User: The target is the enamine deaminase RidA from the Bacteroidota/Chlorobiota group.

Target sequence: MRIIQTENMLAPNGHYSQCIEHNGILYLSGQLPIDPQTKTIPRTISEQTILVLKNIASILHEAGSDKNNVLQGRIYIPSIKLWDEVNTVYSKFFGTHQPVRCIIPTNELHYGALIEIEVTAILKP

Starting minibinder: QLSPEEQALYKEFYDLANKALDNGMEPLEAYYSLEKLVAKKYGDDDKVYDLYYDAFKKVVKERQ

Advisor: Every structure and outcome here reflects a model's prediction of the interface, not a laboratory measurement.

User: The first trial changes the binder with Y49A. What happens?

Advisor: It ranks higher and becomes the working design. The starting binder has no reliable placement, whereas Ala49, on helix 3, rests against the target's Arg43. The tyrosine ring may have been too bulky to let the helix settle there.

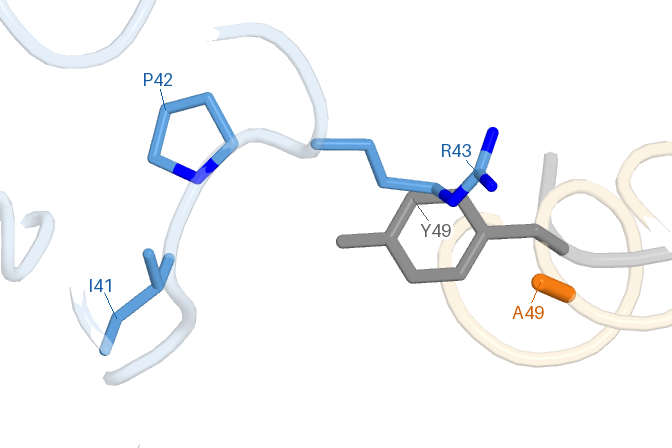
Y49A beside target Ile41, Pro42 and Arg43, with the old side chain gray, the new one orange and target residues blue. In every panel, a dashed line is a polar contact in that particular model; a bond that most other predictions lack is treated as absent in the text.

User: What about A49Q with Y53W?

Advisor: The pair scores far below the working design. Binder Ala49 meets target Arg43, and binder Tyr53 lies across target Thr40, Pro42 and Arg43, but the variant cannot be placed with confidence. Both replacements are larger, so crowding is plausible.

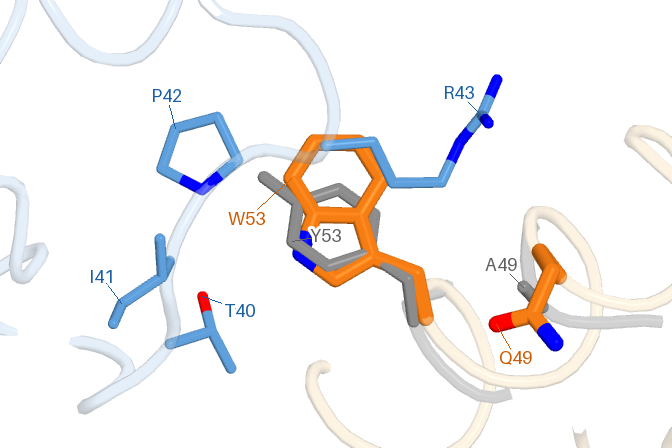
Y53W and A49Q with target Thr40, Ile41, Pro42 and Arg43.

User: And Y32H, A49Y and Y53R together?

Advisor: They rank lower. Binder Tyr32, on helix 2, had leaned on target Tyr111, and now the whole pose is uncertain. Restored bulk at 49 or a positive charge facing target Arg43 could also be responsible.

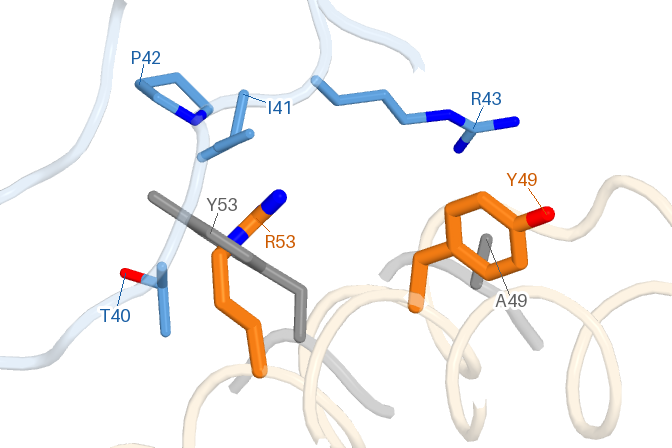
Y53R and A49Y near target Thr40, Ile41, Pro42 and Arg43.

User: How do Y32N and A49E fare?

Advisor: They underperform badly in silico. No dependable pose replaces the packing against target Tyr111 and Arg43. Asparagine offers less surface than a ring, and glutamate may fit poorly where alanine sat, despite its complementary charge.

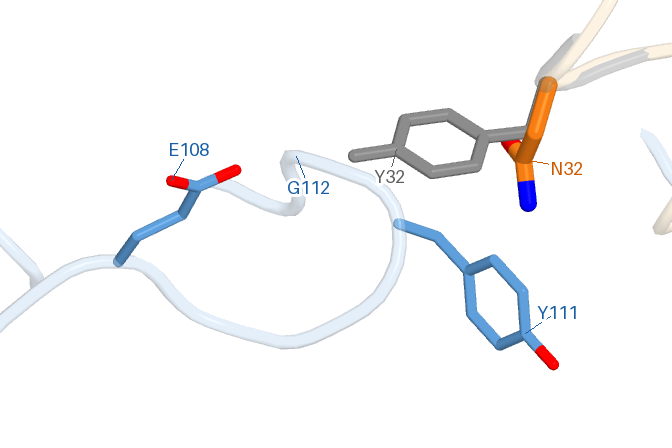
Y32N overlaid on the earlier pose, with target Glu108, Tyr111 and Gly112.

User: What do Y31L, D50W and K57N do?

Advisor: The variant is far less likely to bind, by the model, and its position is unresolved. In the working design, Tyr31 hydrogen-bonds to the backbone of target Ile41, Asp50 forms a salt bridge with target Arg43, and Lys57 lies against target Thr38 and Thr40. Leucine cannot supply that hydrogen bond, nor tryptophan that charge, but their effects are not separated.

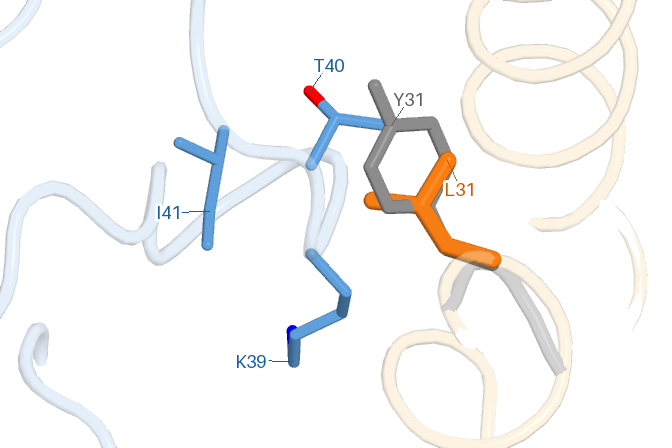
Y31L overlaid on the earlier pose, with target Lys39, Thr40 and Ile41.

User: What about P27Q, L28Y and E29I on helix 2?

Advisor: That trial ranks much lower, with no settled pose. Beforehand, binder Pro27 touches target Lys39, Leu28 nestles among target Ile34, Lys39 and Tyr111, and Glu29 hydrogen-bonds to that same tyrosine. An aromatic ring at 28 may be too large for the space.

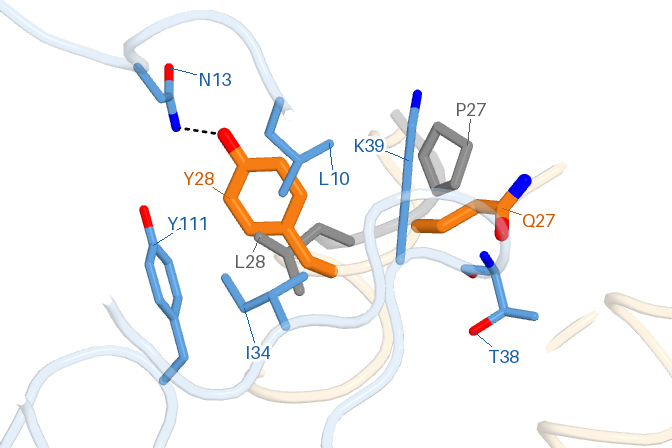
L28Y and P27Q with target Leu10, Asn13, Ile34, Thr38, Lys39 and Tyr111.

User: And K57I with Q64V?

Advisor: It scores below the working design and lacks a clear placement. Binder Lys57 had rested on target Thr38 and Thr40, while the terminal Gln64 hydrogen-bonded to the backbone of target Gln37. Branched, nonpolar replacements may suit these polar partners less well.

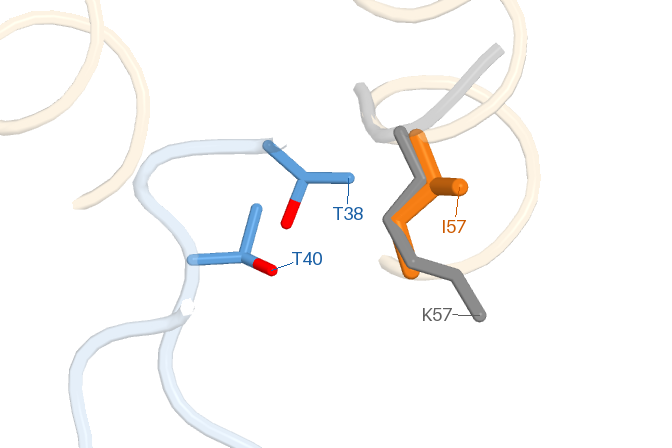
K57I beside target Thr38 and Thr40.

User: What does F56I do alone?

Advisor: It ranks far lower. Binder Phe56 presses on target Thr40, and with isoleucine the model finds no convincing arrangement. As this is a single change, it suggests that the ring's reach or broad face matters, either against the target or in bracing the binder's helices.

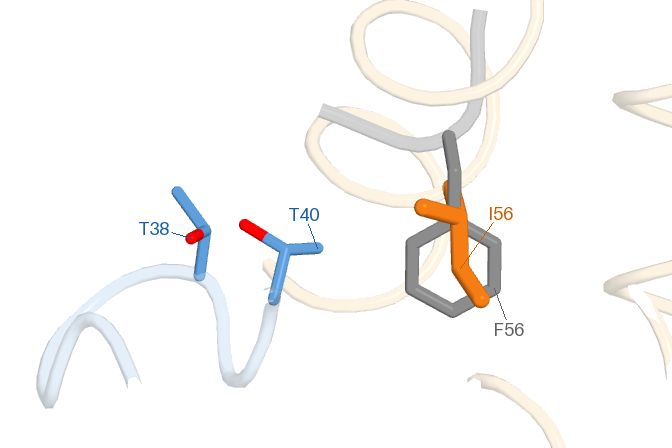
F56I beside target Thr38 and Thr40.

User: How about D50M with K57V?

Advisor: The pair underperforms heavily in silico. The binder's placement becomes uncertain, without the salt bridge to target Arg43 or the lysine lying along target Thr38 and Thr40. This trial cannot tell which loss matters.

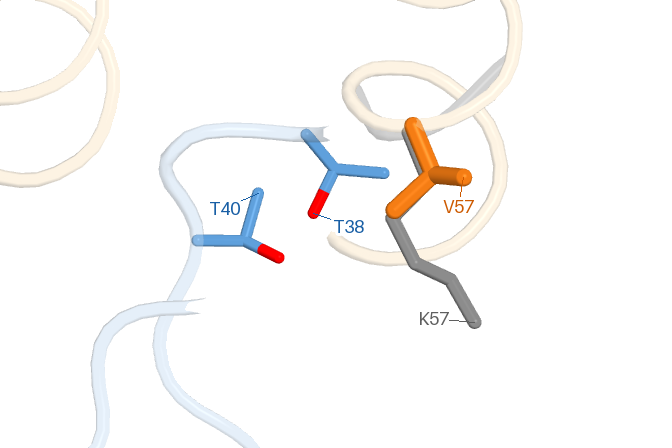
K57V beside target Thr38 and Thr40.

User: And L28M with D50Y?

Advisor: These score far below the working design, again without a trustworthy pose. Methionine is more flexible than the leucine that fitted against target Ile34 and Tyr111, and tyrosine puts a neutral ring where aspartate paired with target Arg43. Either could be costly.

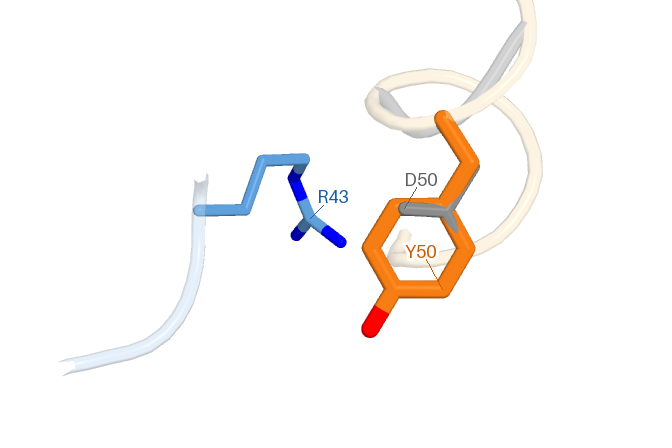
D50Y overlaid on the earlier pose, with target Arg43.

User: What happens with Y31Q?

Advisor: It outperforms the working design in silico and is carried forward. Like tyrosine, binder Gln31 contacts target Thr40 and Ile41 and hydrogen-bonds to the Ile41 backbone. The slimmer side chain seems to let helix 2 reseat: binder Leu28 gains a backbone-to-backbone hydrogen bond with target Lys39 and contact with Ile41, and binder Tyr32 gains a hydrogen bond to target Glu108. In exchange, binder Glu29 loses its bond to target Tyr111, Tyr53 leaves target Thr40, and Lys57 leaves target Thr38.

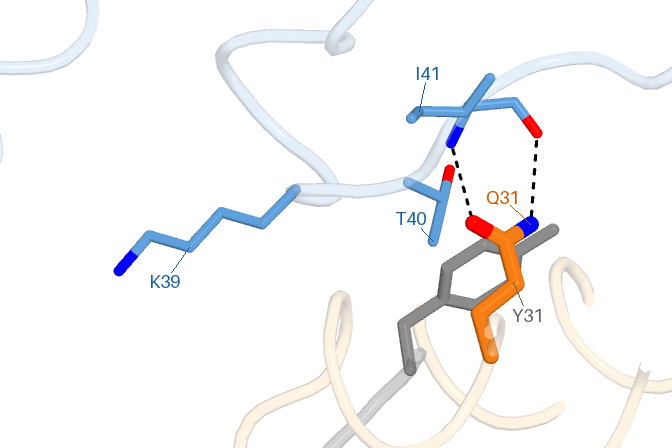
Y31Q with target Lys39, Thr40 and Ile41.

User: What about P27V and L28I?

Advisor: They rank higher, and both join the working design. Binder Val27 keeps proline's contact with target Lys39. Binder Ile28 still meets target Ile34, Ile41 and Tyr111 and adds Thr40, though the backbone bond to Lys39 goes. Isoleucine's branching may fit this largely hydrophobic patch better, but neither change is tested alone.

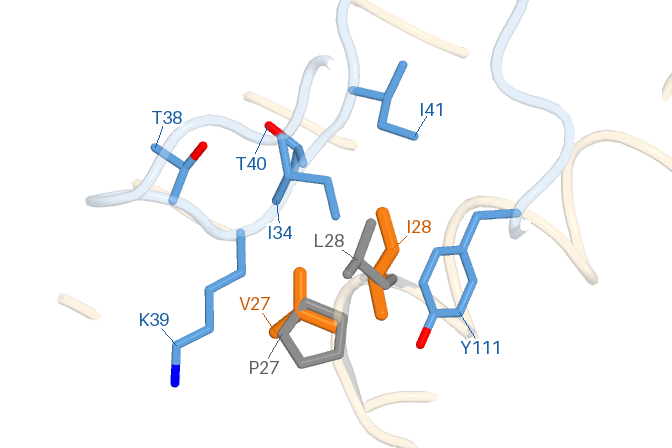
L28I and P27V with target Ile34, Thr38, Lys39, Thr40, Ile41 and Tyr111.

User: And I28L with Q31T?

Advisor: By the model, this variant is much less likely to bind, and it has no well-defined pose. Leucine at 28 was tolerated earlier, alongside Pro27, so suspicion falls on binder Thr31. It may be too short to reach the backbone of target Ile41 as glutamine and tyrosine do.

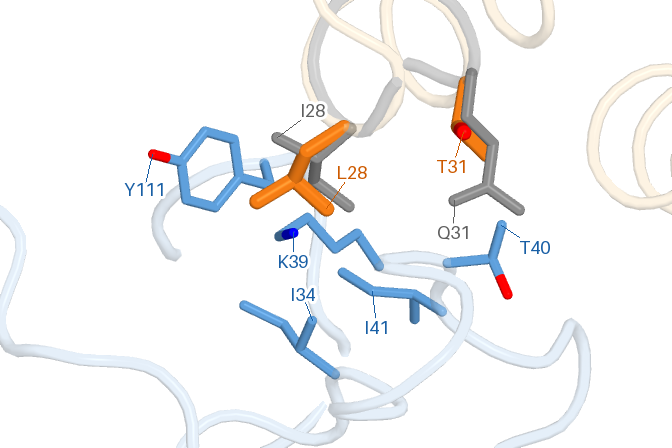
I28L and Q31T with target Ile34, Lys39, Thr40, Ile41 and Tyr111.

User: How do E29K, F56T and Q64S fare?

Advisor: They rank far lower, leaving the placement in doubt. Binder Glu29 only grazed target Tyr111, whereas Phe56 sat on target Thr40 and Gln64 bonded to target Gln37. Given F56I, losing the ring could be explanation enough.

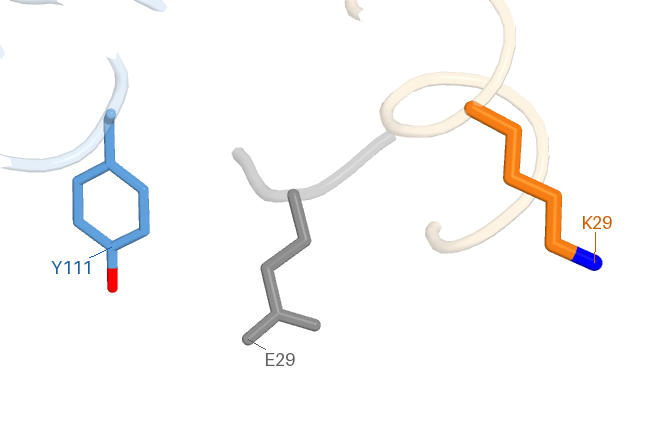
E29K overlaid on the earlier pose, with target Tyr111.

User: What about A49E, Y53V and Q64N?

Advisor: This set scores far below the working design, and no reliable complex emerges. Valine probably cannot cover target Pro42 and Arg43 as binder Tyr53 does. Glutamate also adds bulk at 49, and asparagine shortens the reach toward target Gln37.

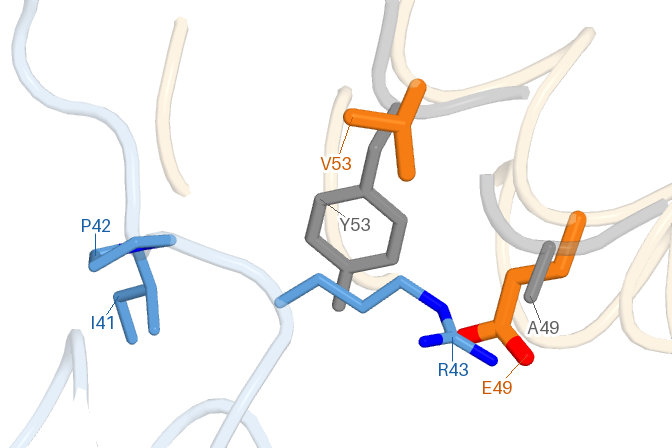
Y53V and A49E with target Ile41, Pro42 and Arg43.

User: And I28W, F56E and Q64S?

Advisor: They underperform sharply in silico, with the pose unresolved. Tryptophan may overfill the space by target Ile34, Ile41 and Tyr111, glutamate replaces the ring on target Thr40 with a charge, and serine may fall short of target Gln37.

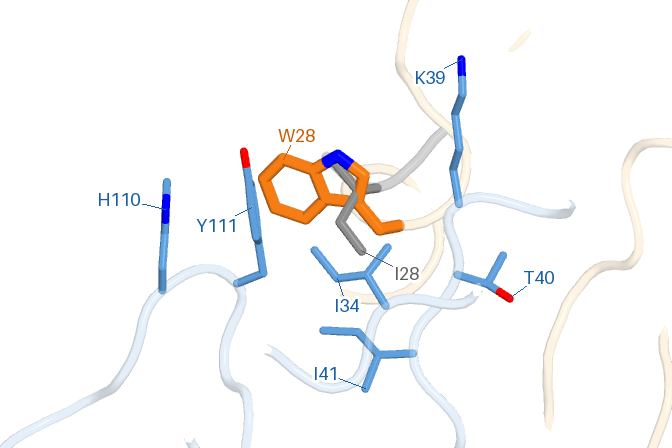
I28W overlaid on the earlier pose, with target Ile34, Lys39, Thr40, Ile41, His110 and Tyr111.

User: What do D46Q, A49E and Q64H do?

Advisor: They rank much lower. Binder Glu49 keeps alanine's contact with target Arg43 and adds a salt bridge, but the bridge from binder Asp46 is gone, with Gln46 only brushing that arginine. Binder His64 hardly reaches target Gln37, losing the backbone hydrogen bond. The new salt bridge apparently does not make up for the rest.

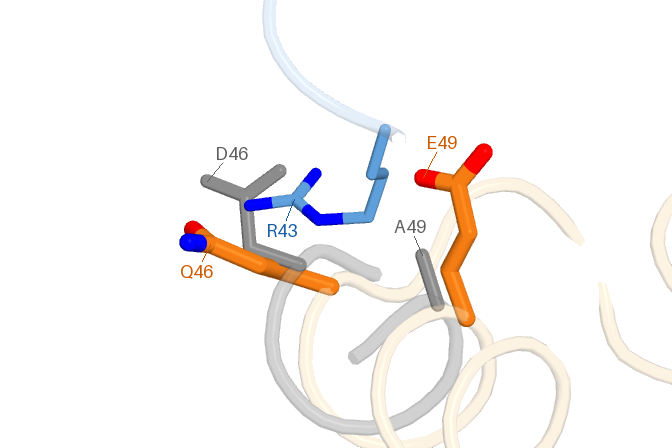
A49E and D46Q beside target Arg43.

User: How about D50M, K58Q and K61L?

Advisor: This variant scores above the working design and replaces it. Binder Met50 lies against target Arg43 instead of forming a salt bridge, and the binder's Asp46 bridge and Ala49 contact with that arginine also disappear. Leu61 skims target Thr38, where lysine had no lasting contact, and position 58 has none before or after. The contacts don't clearly explain the gain or single out a change. D50M also appeared with K57V in a much lower-ranked variant, so its context seems to matter.

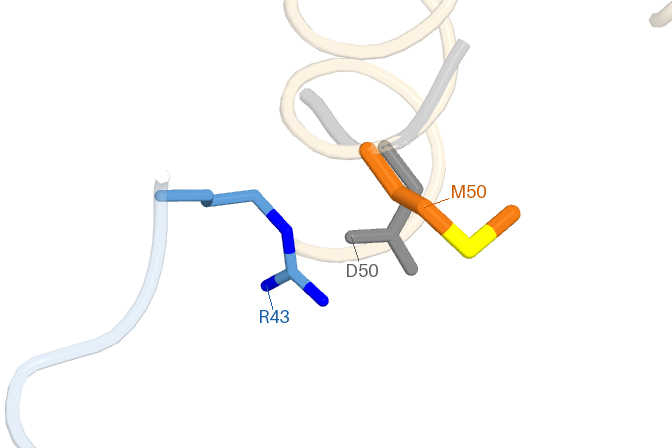
D50M beside target Arg43.

User: What does Y32S do?

Advisor: It ranks about level, so the working design keeps Tyr32. Serine still touches target Tyr111 but loses the hydrogen bond to target Glu108 and the contact with Gly112. Binder Ile28 picks up packing against target Ile34, which may compensate.

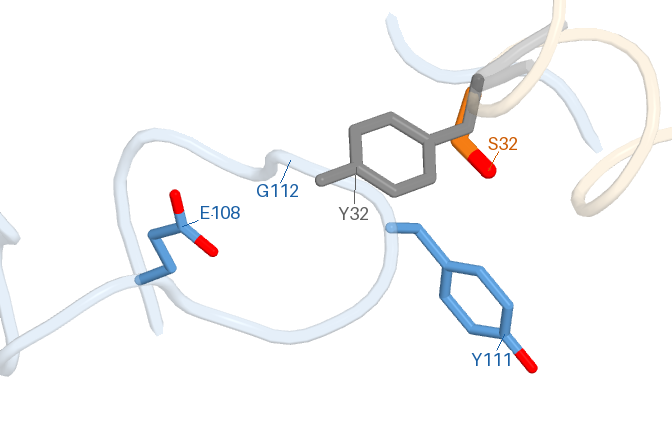
Y32S with target Glu108, Tyr111 and Gly112.

User: Which design is best overall?

Advisor: The one carrying P27V, L28I, Y31Q, Y49A, D50M, K58Q and K61L. It ranks far higher than the start and has a confidently predicted interface.

Its sequence: QLSPEEQALYKEFYDLANKALDNGMEVIEAQYSLEKLVAKKYGDDDKVAMLYYDAFKQVVLERQ

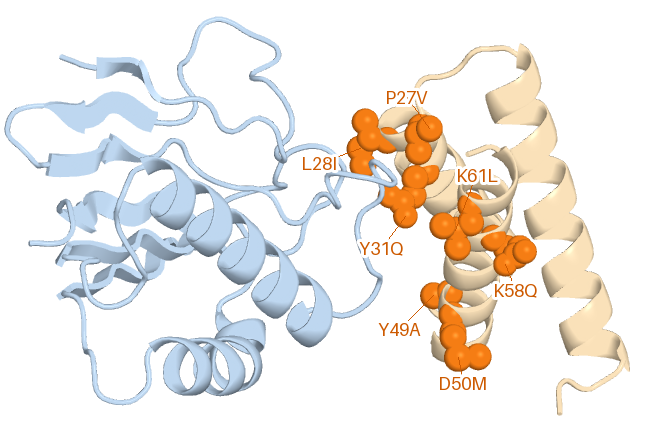
The final complex, with the target pale blue, the binder pale orange and side chains that differ from the start as orange spheres.

User: So what does this target want from a binder?

Advisor: The predictions favor helices 2 and 3 lying against the target's loop from Gln37 to Arg43, with helix 2 also meeting target Tyr111. On helix 2, they favor branched aliphatic side chains, with Val27 on target Lys39 and Ile28 against target Thr40, Ile41 and Tyr111. Position 31 suits a hydrogen-bonding side chain long enough to reach the target's Ile41 backbone, preferably glutamine. Binder Tyr32 reaches target Glu108, though serine does about as well.

On helix 3, they favor a small residue at 49, tyrosine at 53 over target Pro42 and Arg43, and phenylalanine at 56 on target Thr40. Methionine at 50 can meet target Arg43 without a salt bridge. Binder Val60 on target Thr38 and Gln64 on the target's Gln37 backbone complete the interface.

The clearest things to avoid are tyrosine at 49 and loss of the ring at 56, both seen in single changes. Aromatics at 28 or 50, leucine or threonine at 31, glutamate or glutamine at 49, and replacements at 53, 57 or 64 also rank lower, but only appear alongside other changes, so those warnings are less certain.